# Designing a minibinder against a fungal AA1-like domain

A glutamate interrupts the otherwise uncharged last strand of our target, an AA1-like domain-containing protein from Nectriaceae. We approach this strand and its surroundings with a 63-residue minibinder. Every structure and every effect on binding here comes from computational prediction, not measurement.

Target: MQMQSLLTTLLLATSAIAAPTFSIVSRAGSESCMAKGSKVNSWTVDDFTFEASHTFTSPDKSVYSATASFELENKALAYKAKCSARSQSKDFFTGGVTYDCKGSAEGDSASFRFDHKTGVLAIEQSWSCAKEGGRYEAKGNTTLHLTCKDSTYKNPNYKAGKSGLYSHHLISCEPVTVKAPVTEMSAVL

Starting binder: MIRLRLIKNGNKLIIIVRVRDRPRNRREREERIKRAIEVLDEFIKEFGKDPAEIEIIDEIESN

In silico complex, binder last:
Amino acid sequence: MQMQSLLTTLLLATSAIAAPTFSIVSRAGSESCMAKGSKVNSWTVDDFTFEASHTFTSPDKSVYSATASFELENKALAYKAKCSARSQSKDFFTGGVTYDCKGSAEGDSASFRFDHKTGVLAIEQSWSCAKEGGRYEAKGNTTLHLTCKDSTYKNPNYKAGKSGLYSHHLISCEPVTVKAPVTEMSAVL
Amino acid sequence: MIRLRLIKNGNKLIIIVRVRDRPRNRREREERIKRAIEVLDEFIKEFGKDPAEIEIIDEIESN
Repeated sequence: MQMQSLLTTLLLATSAIAAPTFSIVSRAGSESCMAKGSKVNSWTVDDFTFEASHTFTSPDKSVYSATASFELENKALAYKAKCSARSQSKDFFTGGVTYDCKGSAEGDSASFRFDHKTGVLAIEQSWSCAKEGGRYEAKGNTTLHLTCKDSTYKNPNYKAGKSGLYSHHLISCEPVTVKAPVTEMSAVL
Repeated sequence: MIRLRLIKNGNKLIIIVRVRDRPRNRREREERIKRAIEVLDEFIKEFGKDPAEIEIIDEIESN
């Protein structure tokens, strides 16, 4: 089984003997979609922003809110995907929920998972090179190191039944821009 | 169709090649092989300089 794949790969490699001919043929199209995609080894995660809050409307009633957002840059693409998510769960951003990004070209997609306790951001992206009949899928992750401020407001004039706010705890983190390595790449031709 | 999948695992580069292609003529077959080799060469450049460990998976179809 593995020997047949190795033979197939070796036959593909030996067919590269015509590589100089390929260079001549592709001279006018040196920045083709498939050629750009084959060179992708990382994303730029632009302005990753994270904020979380825990608000008590009374001493025994509260809500959670957390927001993460960033833009995803892939050098093979002319657009940036816009990635964001909001959670109202007590266990927000544990890395188990996949969120879809917006702003991709038709037929393309991007998604992410974020674990706020570890800082791990996992990314998946798929894009098509329709004119060449090809498609890429990329996966990878990075660990973010966020600098955050923690603040709490407690209403000193709270009156049960009359006040709408008892306390508000806010965690707000400085935006970061990082590279995220691609650890798995697939091409379909 | 030809599918190439690279997985980087530390200093290892795992390459998975699956071929389900039924080209209609020799030119179509040669063109797809040429393009696949170009993509594979770039994958190796971008994901690893040490391809000492290669795992090849061939898909077997039953008829």

The glutamate is target Glu184, and it forms a salt bridge with binder Arg5. The binder's first strand pairs with target Thr183 to Leu189 through backbone hydrogen bonds, while its helix lies against target residues including Ser38, Lys39 and Tyr136. Each variant is made from, and compared with, the template, meaning the best design so far.

## I33E

I33E, in the binder's helix, is predicted to strengthen binding. Ile33 has no consistent partner, whereas Glu33 rests against target Leu6. Leucine cannot pair with a charge, so the contact presumably uses the glutamate's hydrocarbon stem. Other contacts disappear, including the hydrogen bond from binder Glu46 to target Asn41, so the gain is only partly explained. Glu33 enters the template.

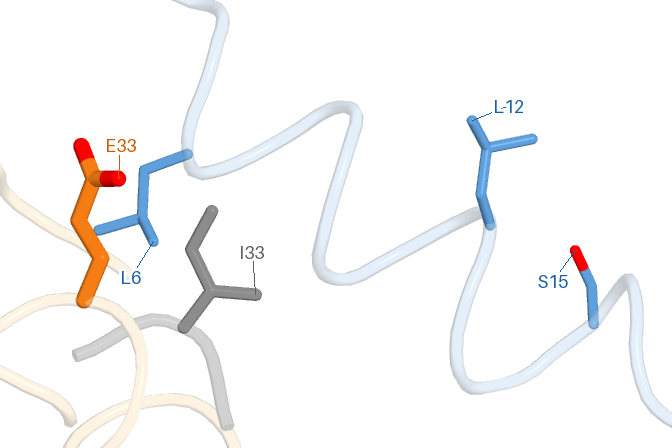
I33E is shown with the old side chain in gray, the new one in orange, and target Leu6, Leu12 and Ser15 in blue. Here and below, any dashes link polar atoms that lie close in one sampled model; the description keeps to bonds found in a majority of the models.

## I7A

In the first strand, I7A is predicted to weaken binding greatly. Ile7 lies against target Glu184, and with alanine the binder has no reliable placement. Alanine offers less surface and favors strands less than isoleucine does, and either could undermine the pairing. The template keeps Ile7.

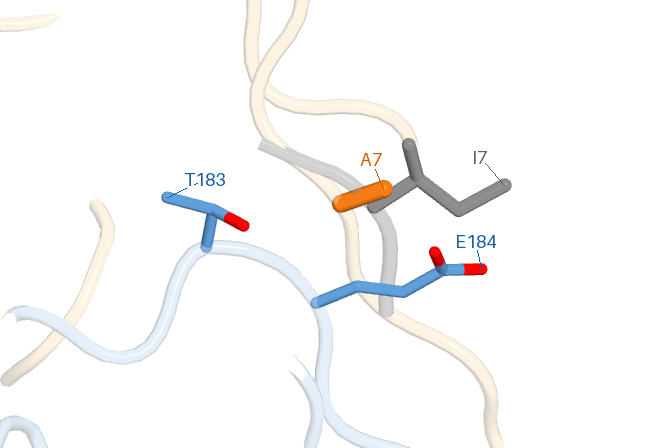
I7A appears beside target Thr183 and Glu184.

## V17L and F47Y

Together, V17L and F47Y leave predicted binding about the same. In the second strand, binder residue 17 shifts from target Leu10 to Leu7. In the helix, Tyr47 retains phenylalanine's contacts with target Asn41 and Val182 and adds a hydrogen bond to the backbone of Val40. Binder Arg3 also gains a salt bridge to target Glu137. New polar contacts may merely repay the cost of displacing water. Neither substitution is kept.

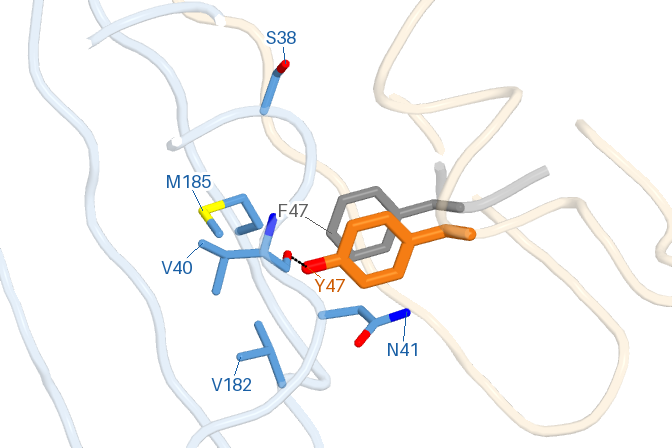
F47Y is drawn with target residues including Val40, Asn41 and Val182.

## R5M and V39Y

Combining R5M with V39Y is predicted to weaken binding sharply, and no dependable bound arrangement emerges. Methionine cannot reproduce Arg5's salt bridge to target Glu184. Val39, in the helix, only grazes target Met34, Ser38, Tyr136 and Ala187, but tyrosine may overfill that space. Either substitution could be responsible, and the template stands.

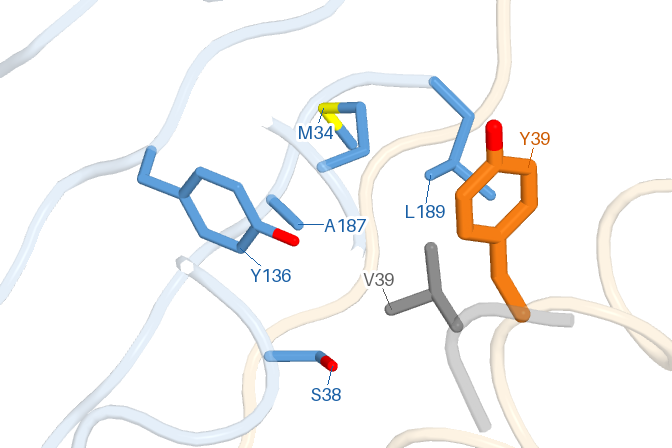
V39Y is shown among target Met34, Ser38, Tyr136, Ala187 and Leu189.

## F43Y

Much weaker binding is predicted for F43Y. Phe43 projects from the helix onto target Ser38, Tyr136, Met185 and Ala187, while the tyrosine variant cannot be placed with confidence. Since the only addition is a hydroxyl, a reasonable inference is that this pocket lacks either room or a hydrogen-bond partner for it. Phe43 stays.

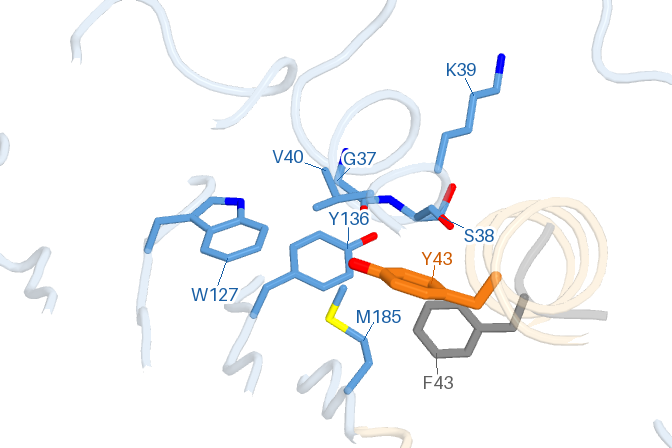
F43Y, laid onto the earlier design's pose, is shown with target residues including Ser38, Trp127, Tyr136 and Met185.

## L6M and I37M

The pair L6M and I37M is predicted to strengthen binding. In the first strand, binder Met6 keeps leucine's backbone hydrogen bond and packing with target Met185 and also reaches Glu184. In the helix, residue 37 moves from target Thr9 to the more hydrophobic Leu10. Binder Glu46 regains its hydrogen bond to target Asn41.

Flexible, unbranched methionines may follow these surfaces more closely, although we cannot separate their contributions. Both join the template.

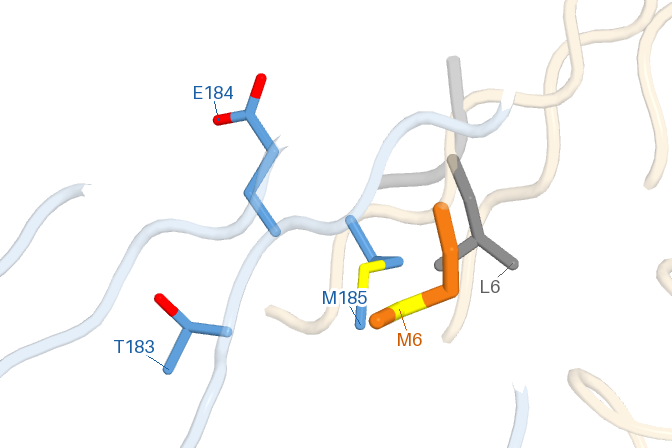
L6M appears alongside target Thr183, Glu184 and Met185.

## I7Y and E46Q

With I7Y and E46Q, binding is predicted to strengthen. Both positions keep their partners: Tyr7 lies against target Glu184, and Gln46, in the helix, touches target Lys39 and hydrogen-bonds to Asn41.

The differences lie elsewhere. Binder Leu4 gains a backbone hydrogen bond to target Ser186 and contact with Leu189, and binder Val39 settles against target Ser38, while binder Lys8 loses its backbone pairing with target Thr183. This suggests a small reseating of the binder, attributable to neither substitution alone. Both are carried forward.

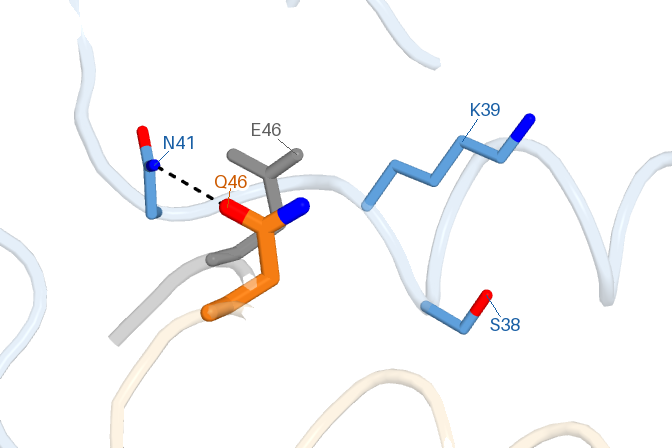
E46Q is drawn with target Ser38, Lys39 and Asn41.

## M1I and Q46L

M1I with Q46L is predicted to weaken binding severely, leaving the binder's position uncertain. In the template, binder Met1 begins the first strand against target Val188, and Gln46 hydrogen-bonds to target Asn41. A leucine side chain cannot make that bond, which is a plausible cause, though branching at position 1 may also matter. Both substitutions are discarded.

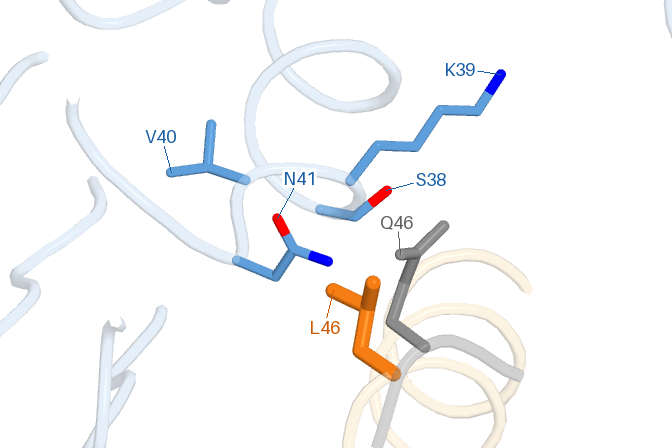
Q46L is shown near target Ser38, Lys39, Val40 and Asn41.

## L4M

The first-strand substitution L4M is predicted to weaken binding. Met4 still pairs with the backbone of target Ala187 but loses leucine's hydrogen bond to Ser186 and contact with Leu189. Binder Val17 and Val19 also lose touch with target Leu10 and Leu6, respectively. The longer side chain may alter how the binder's sheet sits. The template retains Leu4.

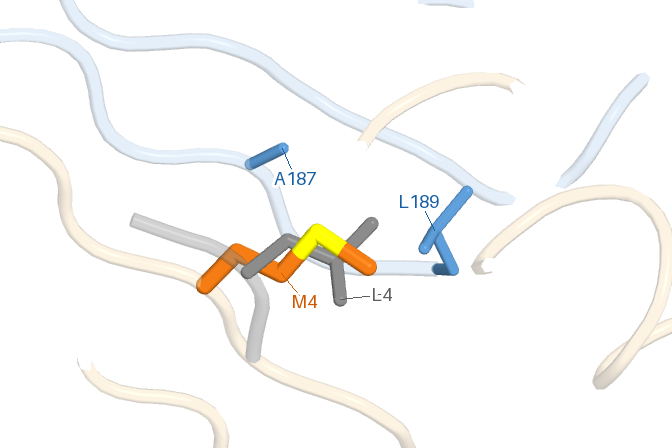
L4M appears with target Ala187 and Leu189.

## K34M and E42R

In the helix, K34M and E42R together are predicted to weaken binding greatly. Residue 34 has no lasting target contact in either form. Glu42 lies against target Ser38 and Lys39, and arginine keeps the serine contact but brings a positive charge close to the lysine. Binder Leu4 and Val39 also lose their links to target Ser186 and Ser38, respectively. Repulsion is a likely explanation, although E42R is not tested alone. The template is unchanged.

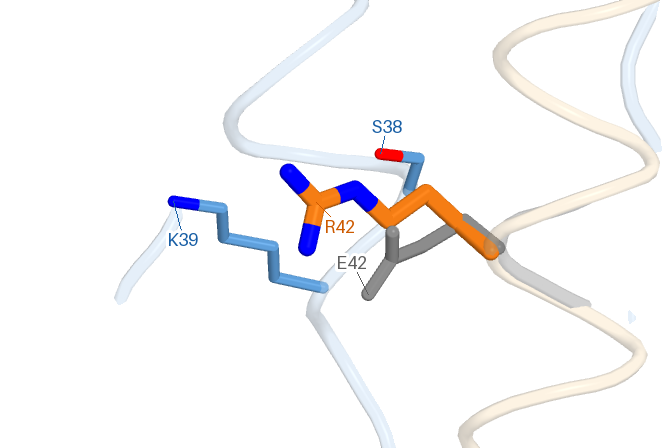
E42R is shown beside target Ser38 and Lys39.

## R22D

Predicted binding hardly changes with R22D. Arg22, in a loop, only brushes target Met3, and aspartate finds no regular partner. Binder Ile2 and Leu4 lose contact with target Leu189, as does binder Val17 with target Leu10, at no evident cost. This peripheral position appears to tolerate charge reversal, but the template keeps Arg22.

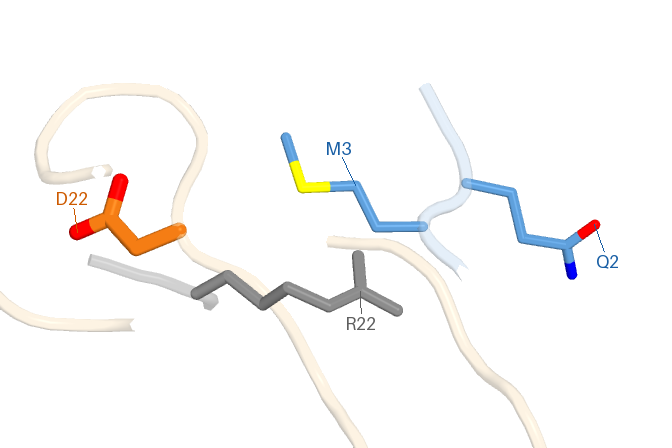
R22D is drawn with target Gln2 and Met3.

## R22H and E33M

For R22H with E33M, the prediction is far weaker binding. Neither new side chain consistently reaches the target, so Glu33's contact with target Leu6 is gone. The losses elsewhere match those of the neutral R22D variant and explain little. Suspicion therefore falls on removing Glu33, although histidine at 22 may contribute. Neither is retained.

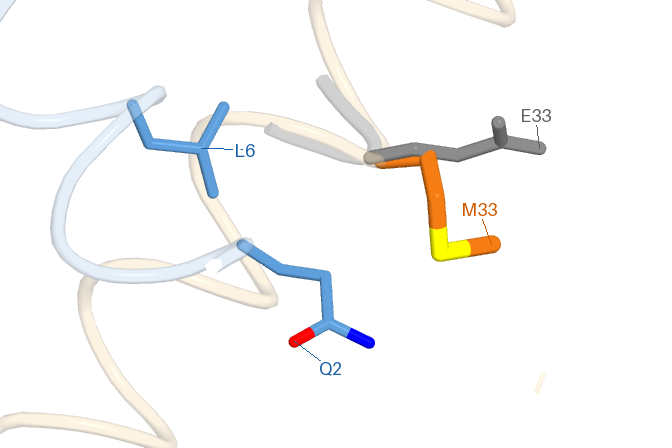
E33M appears near target Gln2 and Leu6.

## Y7F and E42L

Y7F plus E42L is predicted to weaken binding drastically, with no trustworthy placement of the binder. Phenylalanine retains the ring of Tyr7, which lies against target Glu184, but lacks its hydroxyl. Leucine removes the negative charge beside target Lys39. Losing that charge could explain the result, but the hydroxyl cannot be ruled out. The template stays as it is.

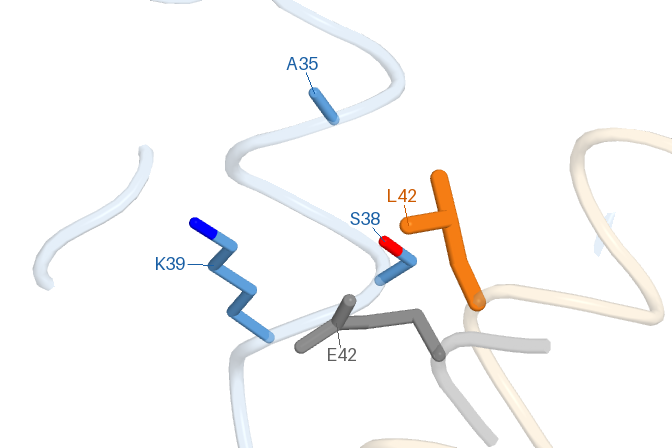
E42L is shown with target Ala35, Ser38 and Lys39.

## R29M and E33D

The helix substitutions R29M and E33D leave predicted binding essentially unchanged. Residue 29 has no stable target contact before or after, and the shorter Asp33 no longer reaches target Leu6. Binder Asp58 gains a hydrogen bond to the backbone of target Leu7, while some packing elsewhere is lost. Set beside the isoleucine and methionine results, this hints that negative charge at 33 matters more than touching Leu6. Neither substitution is adopted.

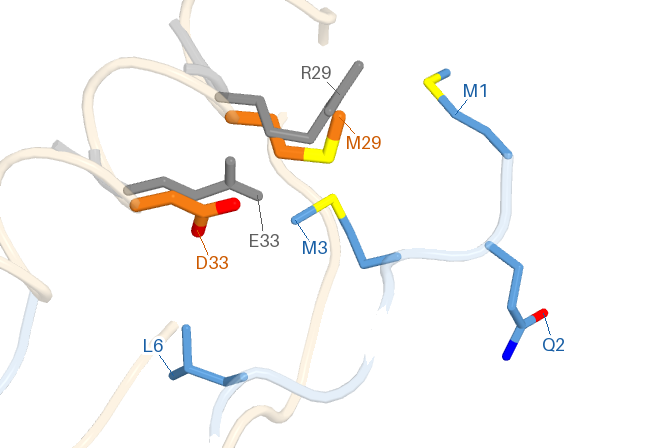
E33D and R29M are drawn with target Met1, Gln2, Met3 and Leu6.

## Y7Q and E42R

Pairing Y7Q with E42R is predicted to weaken binding greatly, and the complex cannot be modelled reliably. Glutamine removes the aromatic surface against target Glu184, and arginine again puts a positive charge at the position facing target Lys39. Every variant replacing Glu42 fares far worse, which supports a preference for an acid there, although each carries a second substitution. The template keeps Tyr7 and Glu42.

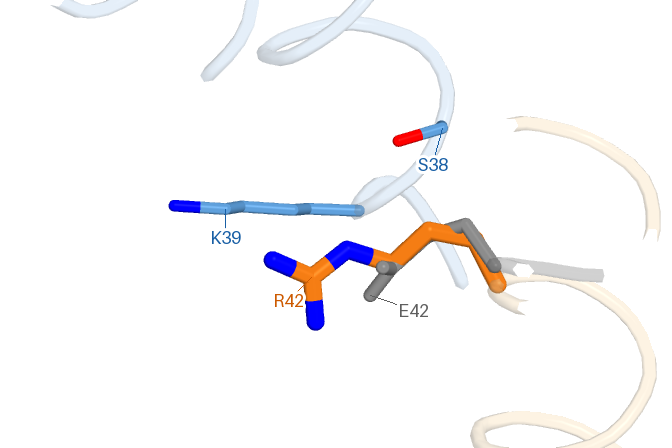
E42R appears next to target Ser38 and Lys39.

## L4V and V39I

L4V together with V39I is predicted to strengthen binding. In the helix, Ile39 exchanges valine's contact with target Ser38 for hydrophobic contacts with Ala187 and Leu189, and binder Phe43 regains target Ser38. Val4 preserves backbone pairing with target Ala187 but gives up Ser186 and Leu189, and some packing elsewhere also disappears.

Met4 loses those same partners in a variant predicted to be weaker, so their loss alone does not decide the outcome. Perhaps the compact, strand-favoring valine leaves room for the larger Ile39, though their effects cannot be separated. Both enter the template.

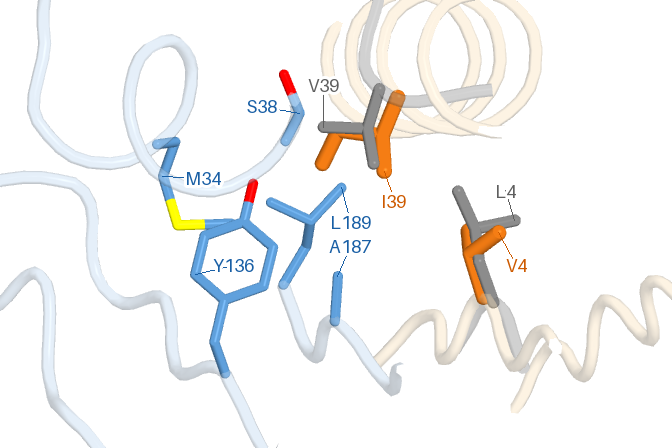
V39I and L4V are shown with target Met34, Ser38, Tyr136, Ala187 and Leu189.

## The resulting design

The best design carries L4V, L6M, I7Y, I33E, I37M, V39I and E46Q. It is predicted to bind far more strongly than the starting binder, with a confidently modelled interface.

Final binder: MIRVRMYKNGNKLIIIVRVRDRPRNRREREEREKRAMEILDEFIKQFGKDPAEIEIIDEIESN

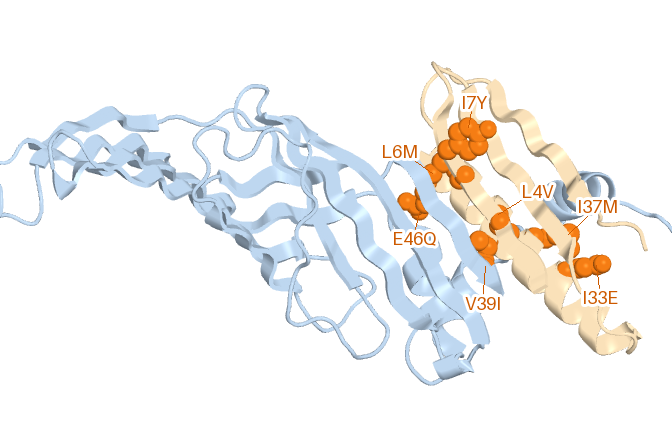
The whole final complex shows the target in pale blue and the binder in pale orange, with side chains that differ from the start as orange spheres.

## What this target wants

The predictions favor a binder strand whose residues 2, 4 and 6 pair with the backbone of target Leu189, Ala187 and Met185. Around target Glu184, they favor arginine at 5 for the salt bridge, methionine at 6, and a substantial side chain such as tyrosine or isoleucine at 7.

On the helix, they favor hydrophobic groups of closely matched size: Phe43 against target Tyr136 and Met185, Met37 against target Leu10, and Ile39, accompanied by Val4, against target Ala187 and Leu189. The preferred polar groups are Glu42 beside target Lys39, a hydrogen-bonding side chain at 46 for target Asn41, and an acid at 33.

The clearest things to avoid, each tested alone, are alanine at 7, tyrosine at 43 and, less severely, methionine at 4. With less certainty, the predictions for paired substitutions also argue against tyrosine at 39, arginine or leucine at 42, leucine at 46, and methionine at 5 or 33.